Side-chain requirements of a minibinder against a bacterial lipoyl-binding domain

The binder covers a surface of short strands and loops on a bacterial lipoyl-binding domain-containing protein, where aliphatic side chains lie among glutamates and accessible backbone groups. The binder itself is a helical protein of 94 residues. All structures and binding outcomes described here are computed rather than measured.

Target sequence: MPSLGETVDEGKVVKWLKKVGDEIKEGDILCEVETDKTAAEIPSTVNGKLTEIIAQEGDTIPVGGKIATVE

Starting binder sequence: PENIDEAIDALIENGDKEAFTFILVPLAKNAIEAVKETGDYSSETISEVVKKEFKEVAEILAEKAGEEKAEKIAEKLATQVYLTVMIQLNISNS

Backbone model:
């Protein structure tokens, strides 16, 4: 899987598809992100309620940077 | 798809988007837990964990679709698993 070694450490949030207060199920697309090489829709791996969005649309997300809270 | 084998078949046959997500989510969940167990959230560690988690699916793809087609599918899927893990690790829950 050589493409993984070329993946950048960060992405940019293009669009949030959920808003604070929404119930989230596994598989729901949370947001669209963009990197140097590709764009991706990010499905949730958890169930819960989206209680906070920290990384706004247009923000860059570094590795280790908190972007949202699901409870 | 009702299970992972059916999802892989559908992905190979017609590139079904729901099948893609069905495969992606469990792999990402497993990778997230494995990364958390290491305590190392670097992109290098995430990539290494995703490669390990993806190995079995990659073997099934190669068996079912042949080496060339399986490689193209696996590359796309692994990239999306990596990105999902990277983003989901930064979503805090209780």
């Amino acid at each position: 899987m050589p493409s993984l070694g070329e993946t950048v450490d960060e992405g940019k949030v293009v669009k949030w598809l959920k808003k604070v207060g929404d119930e989230i199920k596994e598989g729901d697309i949370l947001c669209e992100v963009e990197t140097d090489k590709t764009a991706a829709e990010i499905p949730s791996t958890v169930n819960g309620k989206l209680t906070e969005i920290i990384a706004q649309e247009g923000d860059t997300i570094p590795v280790g940077g908190k972007i949202a809270t699901v409870e | 798809p009702e299970n992972i084998d059916e999802a892989i078949d559908a992905l190979i046959e017609n590139g079904d988007k729901e099948a893609f997500t069905f495969i992606l989510v469990p792999l990402a969940k497993n990778a997230i837990e494995a990364v958390k167990e290491t305590g190392d959230y670097s992109s290098e560690t995430i990539s290494e964990v995703v490669k390990k988690e993806f190995k079995e699916v990659a073997e099934i793809l190669a068996e079912k679709a042949g080496e060339e087609k399986a490689e193209k599918i696996a590359e796309k899927l692994a990239t999306q698993v990596y990105l999902t893990v990277m983003i989901q690790l930064n979503i805090s829950n209780s």

Initially, binder helix 2 lies against target P43 and T45 and forms salt bridges with target E26 and E41, while helix 3 meets the target's N-terminal region. Helix 4 and the tail after it extend from target A40 to V70. Each mutant is compared with the parent sequence, meaning the best design so far, and all mutations are in the binder.

1. K17R, Y41F and E75D alter a lysine paired with target E41 and residues that graze target V63 and S3. Predicted binding is essentially unchanged, and the parent sequence stays. Binder R17 loses the salt bridge, while D75 hydrogen-bonds to the backbone of target S3, so loss and gain may cancel.

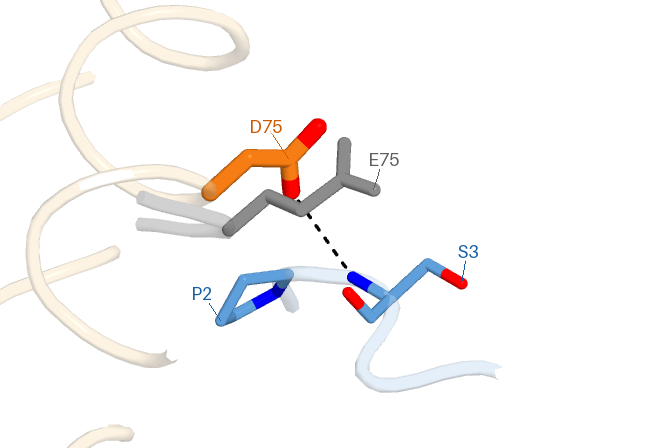
E75D beside target P2 and S3, with the old side chain gray, the new one orange and target residues blue. Throughout, dashed lines are the polar contacts of just the one model drawn; a bond that most other predictions lack is treated as absent in the text.

2. Q88N, N90Q and S94Q change residues that respectively bond to target P43 and T45, bond to G64 and G65, and brush V70. Predicted binding is stronger, and this mutant becomes the parent sequence. Binder N88, Q90 and Q94 make new hydrogen bonds to the target backbone at T45, P62 and V70. Better-placed polar groups may explain the gain, though no mutation is isolated.

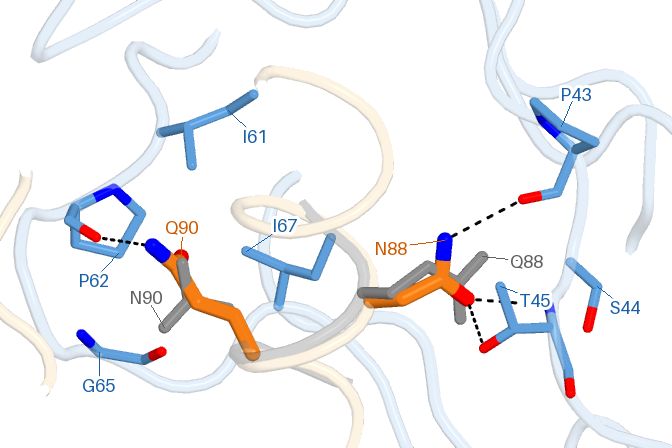
N90Q and Q88N with target P43, T45, P62, G65 and I67.

3. K55N, I91F and S92Q affect a contact with target M1 and tail residues lying along target K66 to V70. The mutant is inferior by the score and is dropped. Binder F91 reaches target L30, but Q92 loses the backbone bonds to target A68 and V70, and Q90 its bond to target I67. The bulkier tail probably fits less well against the strand.

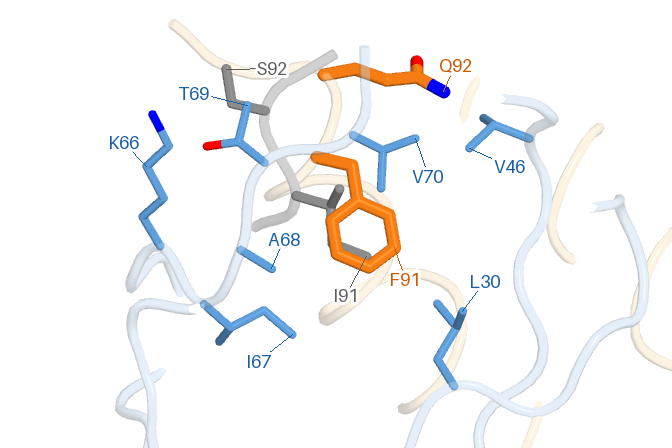
I91F and S92Q among target L30, I67, A68 and V70.

4. S47A changes a serine skimming target L4 and T7, and N88H an asparagine bonded to target P43 and T45. The pair is predicted to be harmless but is not kept. Binder H88 preserves the hydrogen bonds, suggesting that a polar ring can stand in for the amide.

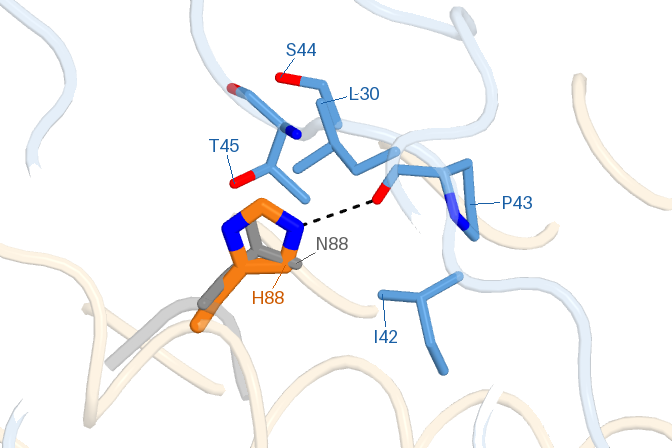
N88H beside target P43, S44 and T45.

5. K55L, L83I and N93F replace residues touching target M1, T35 and, faintly, V46 and V70. The score is about level, leaving the parent sequence in place. Binder I83 adds target A40, and F93 settles against both target valines. These contacts do not explain why no benefit follows.

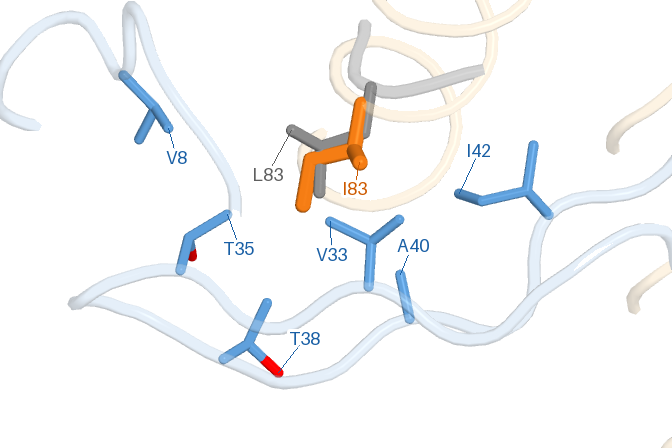
L83I with target V33, T35 and A40.

6. T21Y and Q90F put aromatic rings in place of a threonine near target P43 and a glutamine bonded to target P62. Predicted binding holds steady, and neither is adopted. Binder F90 gives up that bond but retains backbone pairing with target I67. Contacts from binder Y21 to target I29 and P43 may compensate.

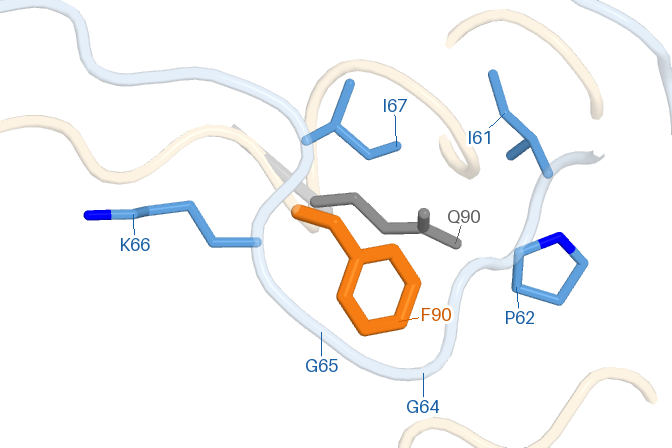
Q90F alongside target P62, G65 and I67.

7. V25R and L83F change a valine resting on target E26 and P43 and a leucine against target T35. Predicted binding is weaker, so both are discarded. Binder F83 adds target G11 and V33, whereas R25 only grazes target G27. Losing the valine's compact fit plausibly outweighs the aromatic contacts.

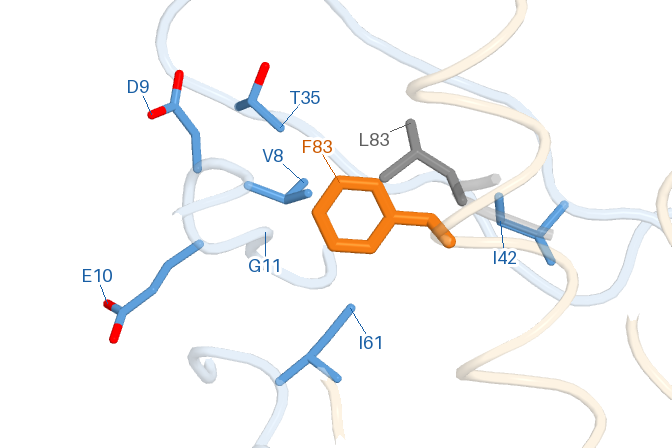
L83F near target G11, T35 and I42.

8. L24I, S43V and I91E alter residues meeting target P43, D9 and the nonpolar I67, A68 and V70, respectively. The combination is predicted to be harmful and is set aside. Binder I24 draws back, V43 loses the serine's hydrogen bond, and E91 has no lasting contact. A carboxylate probably suits this nonpolar patch poorly, although all three mutations may contribute.

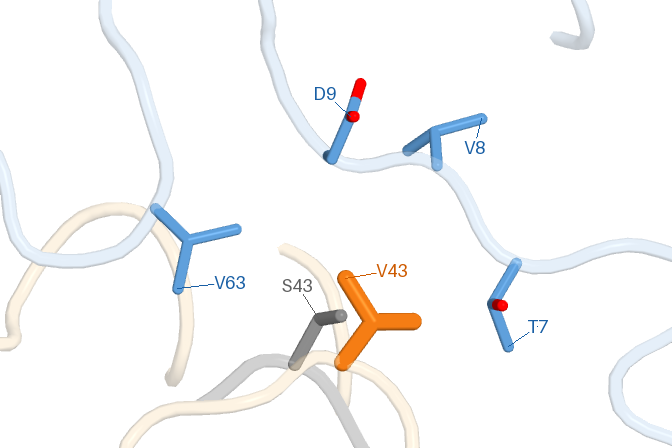
S43V next to target T7 and D9.

9. K55R, N88G and N93G replace residues that touch target M1, bond to target P43 and T45, and brush target V46 and V70. The mutant is equivalent by the score and is not retained. Binder R55 and G88 disengage, while S92 gains a hydrogen bond to target T69. The bonds from binder position 88 therefore seem dispensable here.

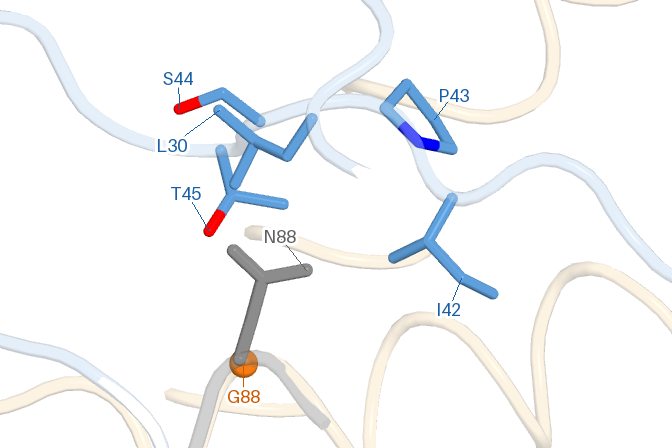
N88G with target P43, S44 and T45.

10. L24M, I87V and S92G modify a contact with target P43, an isoleucine against target V33, I42 and I61, and a serine beside target K66 and T69. Predicted binding is similar, and the parent sequence stands. Binder M24 keeps its contact, while V87 retains only target I42. Binder G92 still pairs with target A68 and V70, suggesting that its backbone supplies what matters most.

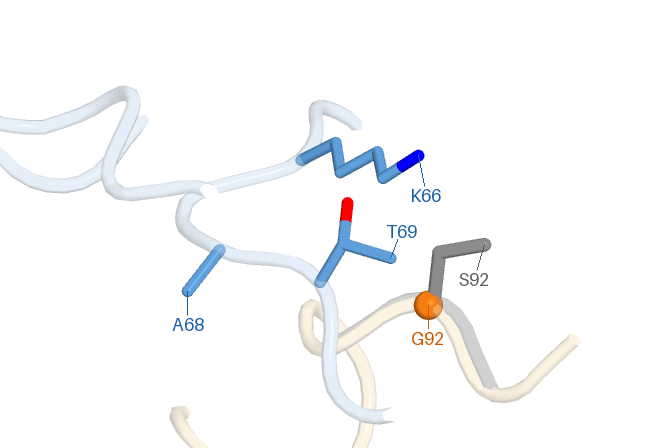
S92G beside target K66, A68 and T69.

11. T84W, I91W and N93M enlarge residues facing target P43, the I67 to V70 stretch and, loosely, V46. Predicted binding is far weaker, and the mutant is rejected. The binder cannot be placed reliably, so its contacts are unknown. Crowding by two tryptophans is a plausible cause.

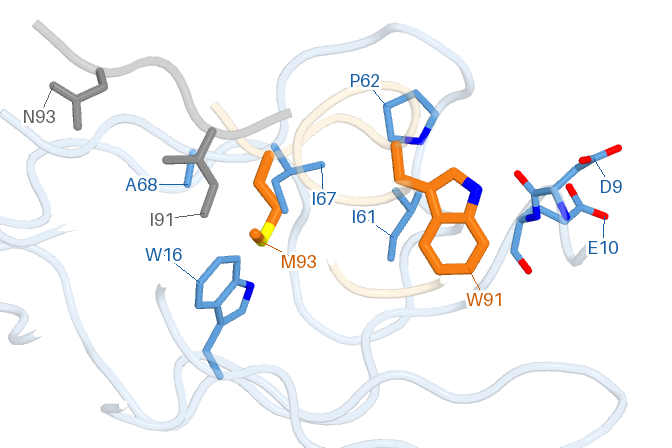
I91W and N93M laid onto the parent's pose, with target residues including I61, P62, I67 and A68.

12. L24M, S47P and E75V change the leucine on target P43 and residues at the fringe of target S3, L4 and T7. They are predicted to be harmless, though none is carried forward. Binder M24 again preserves its contact, while P47 and V75 meet target L4 and P2. Extra contact with this terminal loop appears to add little.

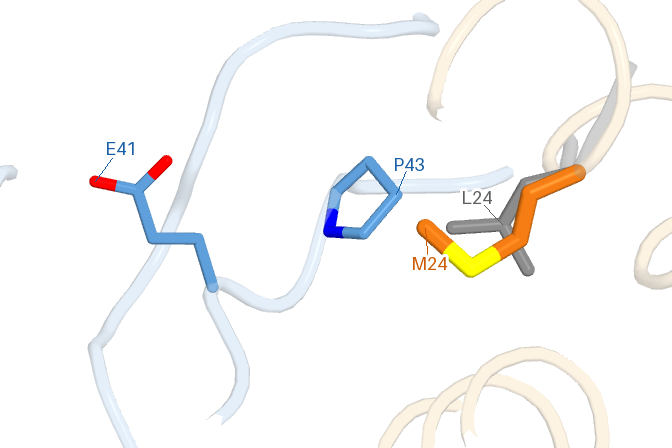
L24M with target E41 and P43.

13. I91L and S92D alter the tail residues running along target K66 to V70. By the score, the mutant is comparable to the parent sequence, which remains. Binder L91 keeps the nonpolar contacts and adds target L30. Binder D92 forms a salt bridge with target K66 but loses the backbone bond to V70, perhaps an even exchange.

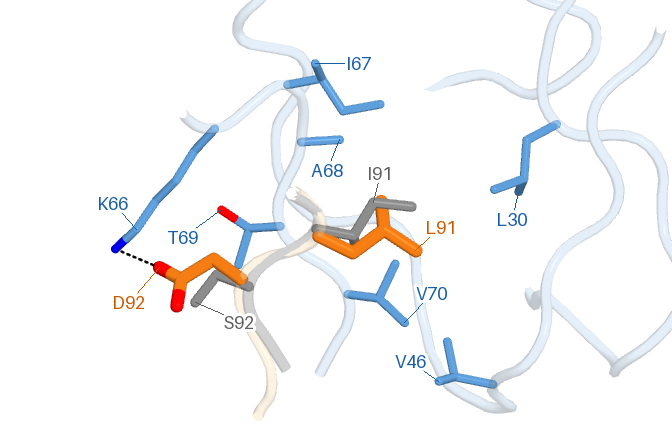
I91L and S92D among target L30, K66, A68 and V70.

14. V25A, S47N and Q90N change the valine on target E26 and P43, a serine near target T7, and the glutamine bonded to target P62. The mutant is inferior by the score and goes no further. Binder N47 meets target T7, but A25 falls out of contact and N90 lacks the glutamine's bond. Either shortened side chain could be responsible.

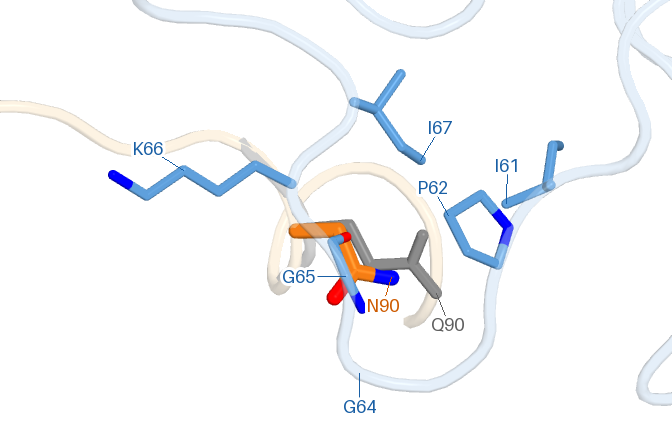
Q90N near target P62, G64, G65 and I67.

15. L24K, K29R and Q80Y replace residues contacting target P43, E26 with T45, and A40, respectively. Predicted binding weakens, and the parent sequence is kept. Binder K24 gains a bond to the backbone of target E41, R29 keeps the salt bridge but leaves target T45, and Y80 stays on target A40. Placing a charge against the target's proline may cost more than the new bond returns.

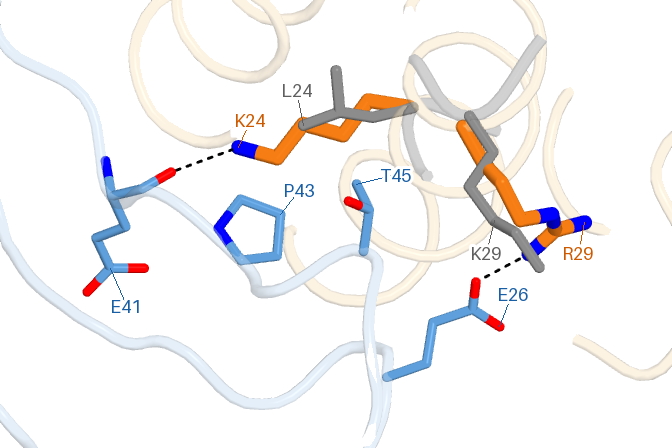
K29R and L24K with target E26, E41, P43 and T45.

16. Q80H and S92N change a glutamine on target A40 and the serine paired with target A68 and V70. Together they are predicted to be helpful and enter the parent sequence. Both positions keep their contacts, and binder L89 gains a backbone hydrogen bond to target K66. The end of helix 4 may sit better, although neither mutation can be credited alone.

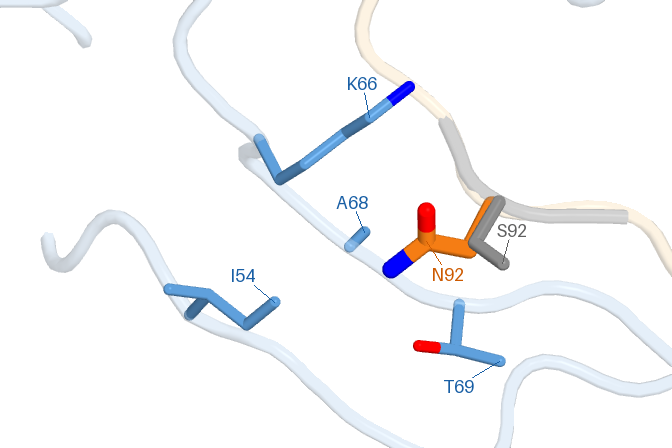
S92N alongside target K66, A68 and T69.

17. A28P, A74Q and N88D replace alanines near target T45 and P2 and the asparagine bonded to target P43 and T45. The mutant is far inferior by the score and is discarded. The binder shifts, P28 and Q74 make no stable contact, and D88 loses the hydrogen bonds. Proline may distort helix 2, and aspartate may repel backbone carbonyls, a penalty that glycine at position 88 would escape.

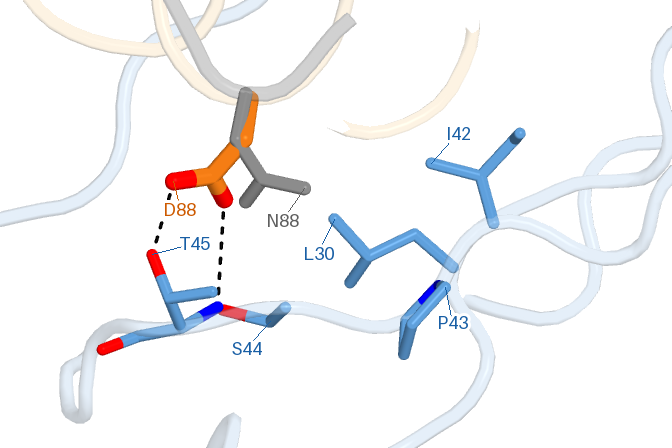
N88D beside target P43, S44 and T45.

18. F54M, I73L and Y82L replace aromatic residues on target P2 and V8 and an isoleucine with no regular target partner. The mutant is superior by the score and becomes the parent sequence. None of the new side chains consistently touches the target, though binder Q90 gains a bond to the backbone of target G65. The contacts leave the gain largely unexplained, and altered packing within the binder is one possibility.

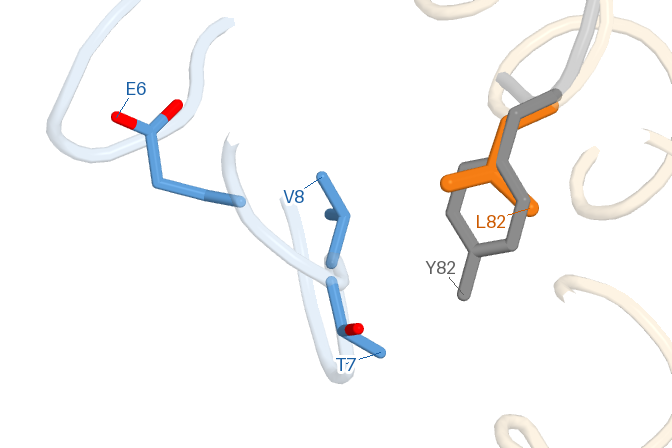
Y82L with target E6, T7 and V8.

19. K29L and Q90W remove the lysine paired with target E26 and the glutamine bonded to target P62 and G65. Predicted binding is weaker, and neither is retained. Binder L29 still touches target T45 and W90 still pairs with target I67, but the salt bridge and the glutamine's bonds disappear. Because Q90F is tolerated in mutant 6, the lost charge or tryptophan's greater bulk seems the likelier cause.

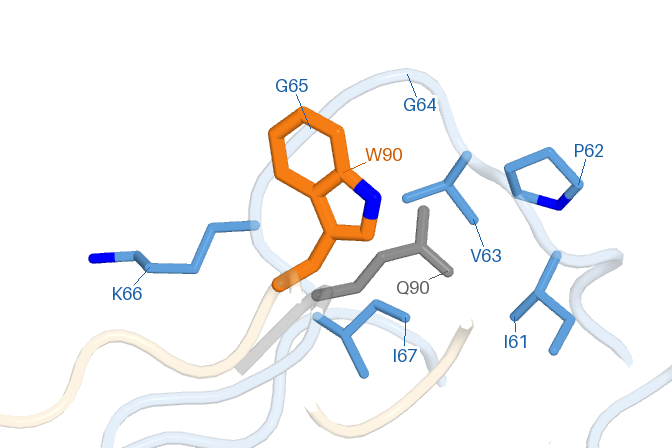
Q90W near target P62, G65 and I67.

The best design overall is mutant 18, whose predicted binding is far stronger than that of the starting sequence and whose interface is modelled with confidence. It carries F54M, I73L, Q80H, Y82L, N88 from Q88N, N90Q, S92N and S94Q.

Final binder sequence: PENIDEAIDALIENGDKEAFTFILVPLAKNAIEAVKETGDYSSETISEVVKKEMKEVAEILAEKAGEEKAEKLAEKLATHVLLTVMINLQINNQ

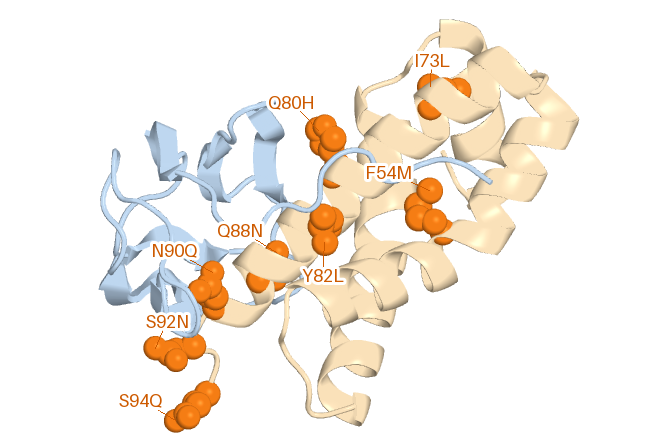
The final complex, with the target pale blue, the binder pale orange and side chains that differ from the start as orange spheres.

The predictions favor a binder whose last helix and tail follow the target backbone, with binder position 90 paired to target I67 and position 92 to target A68 and V70. The preferred combination has amides at binder positions 88, 90 and 92 and histidine at 80, although glycine is tolerated at 88 or 92. Aliphatic side chains supply the nonpolar contact: isoleucine or valine at binder position 87 against target I42, and isoleucine or leucine at 91 against target V70. On binder helix 2, the predictions favor leucine or methionine at 24 and valine at 25 over target P43, with lysine at 29 opposite target E26.

The features to avoid are less certain, because each appears alongside other mutations. In the binder, the predictions disfavor charge at 24, 25 or 91, alanine at 25, replacement of K29, proline at 28, aspartate at 88, glutamine at 92, aromatic rings at 91 and tryptophan at 84 or 90. Added contact at the edges counts for less in these predictions than a compact fit that preserves the backbone pairing.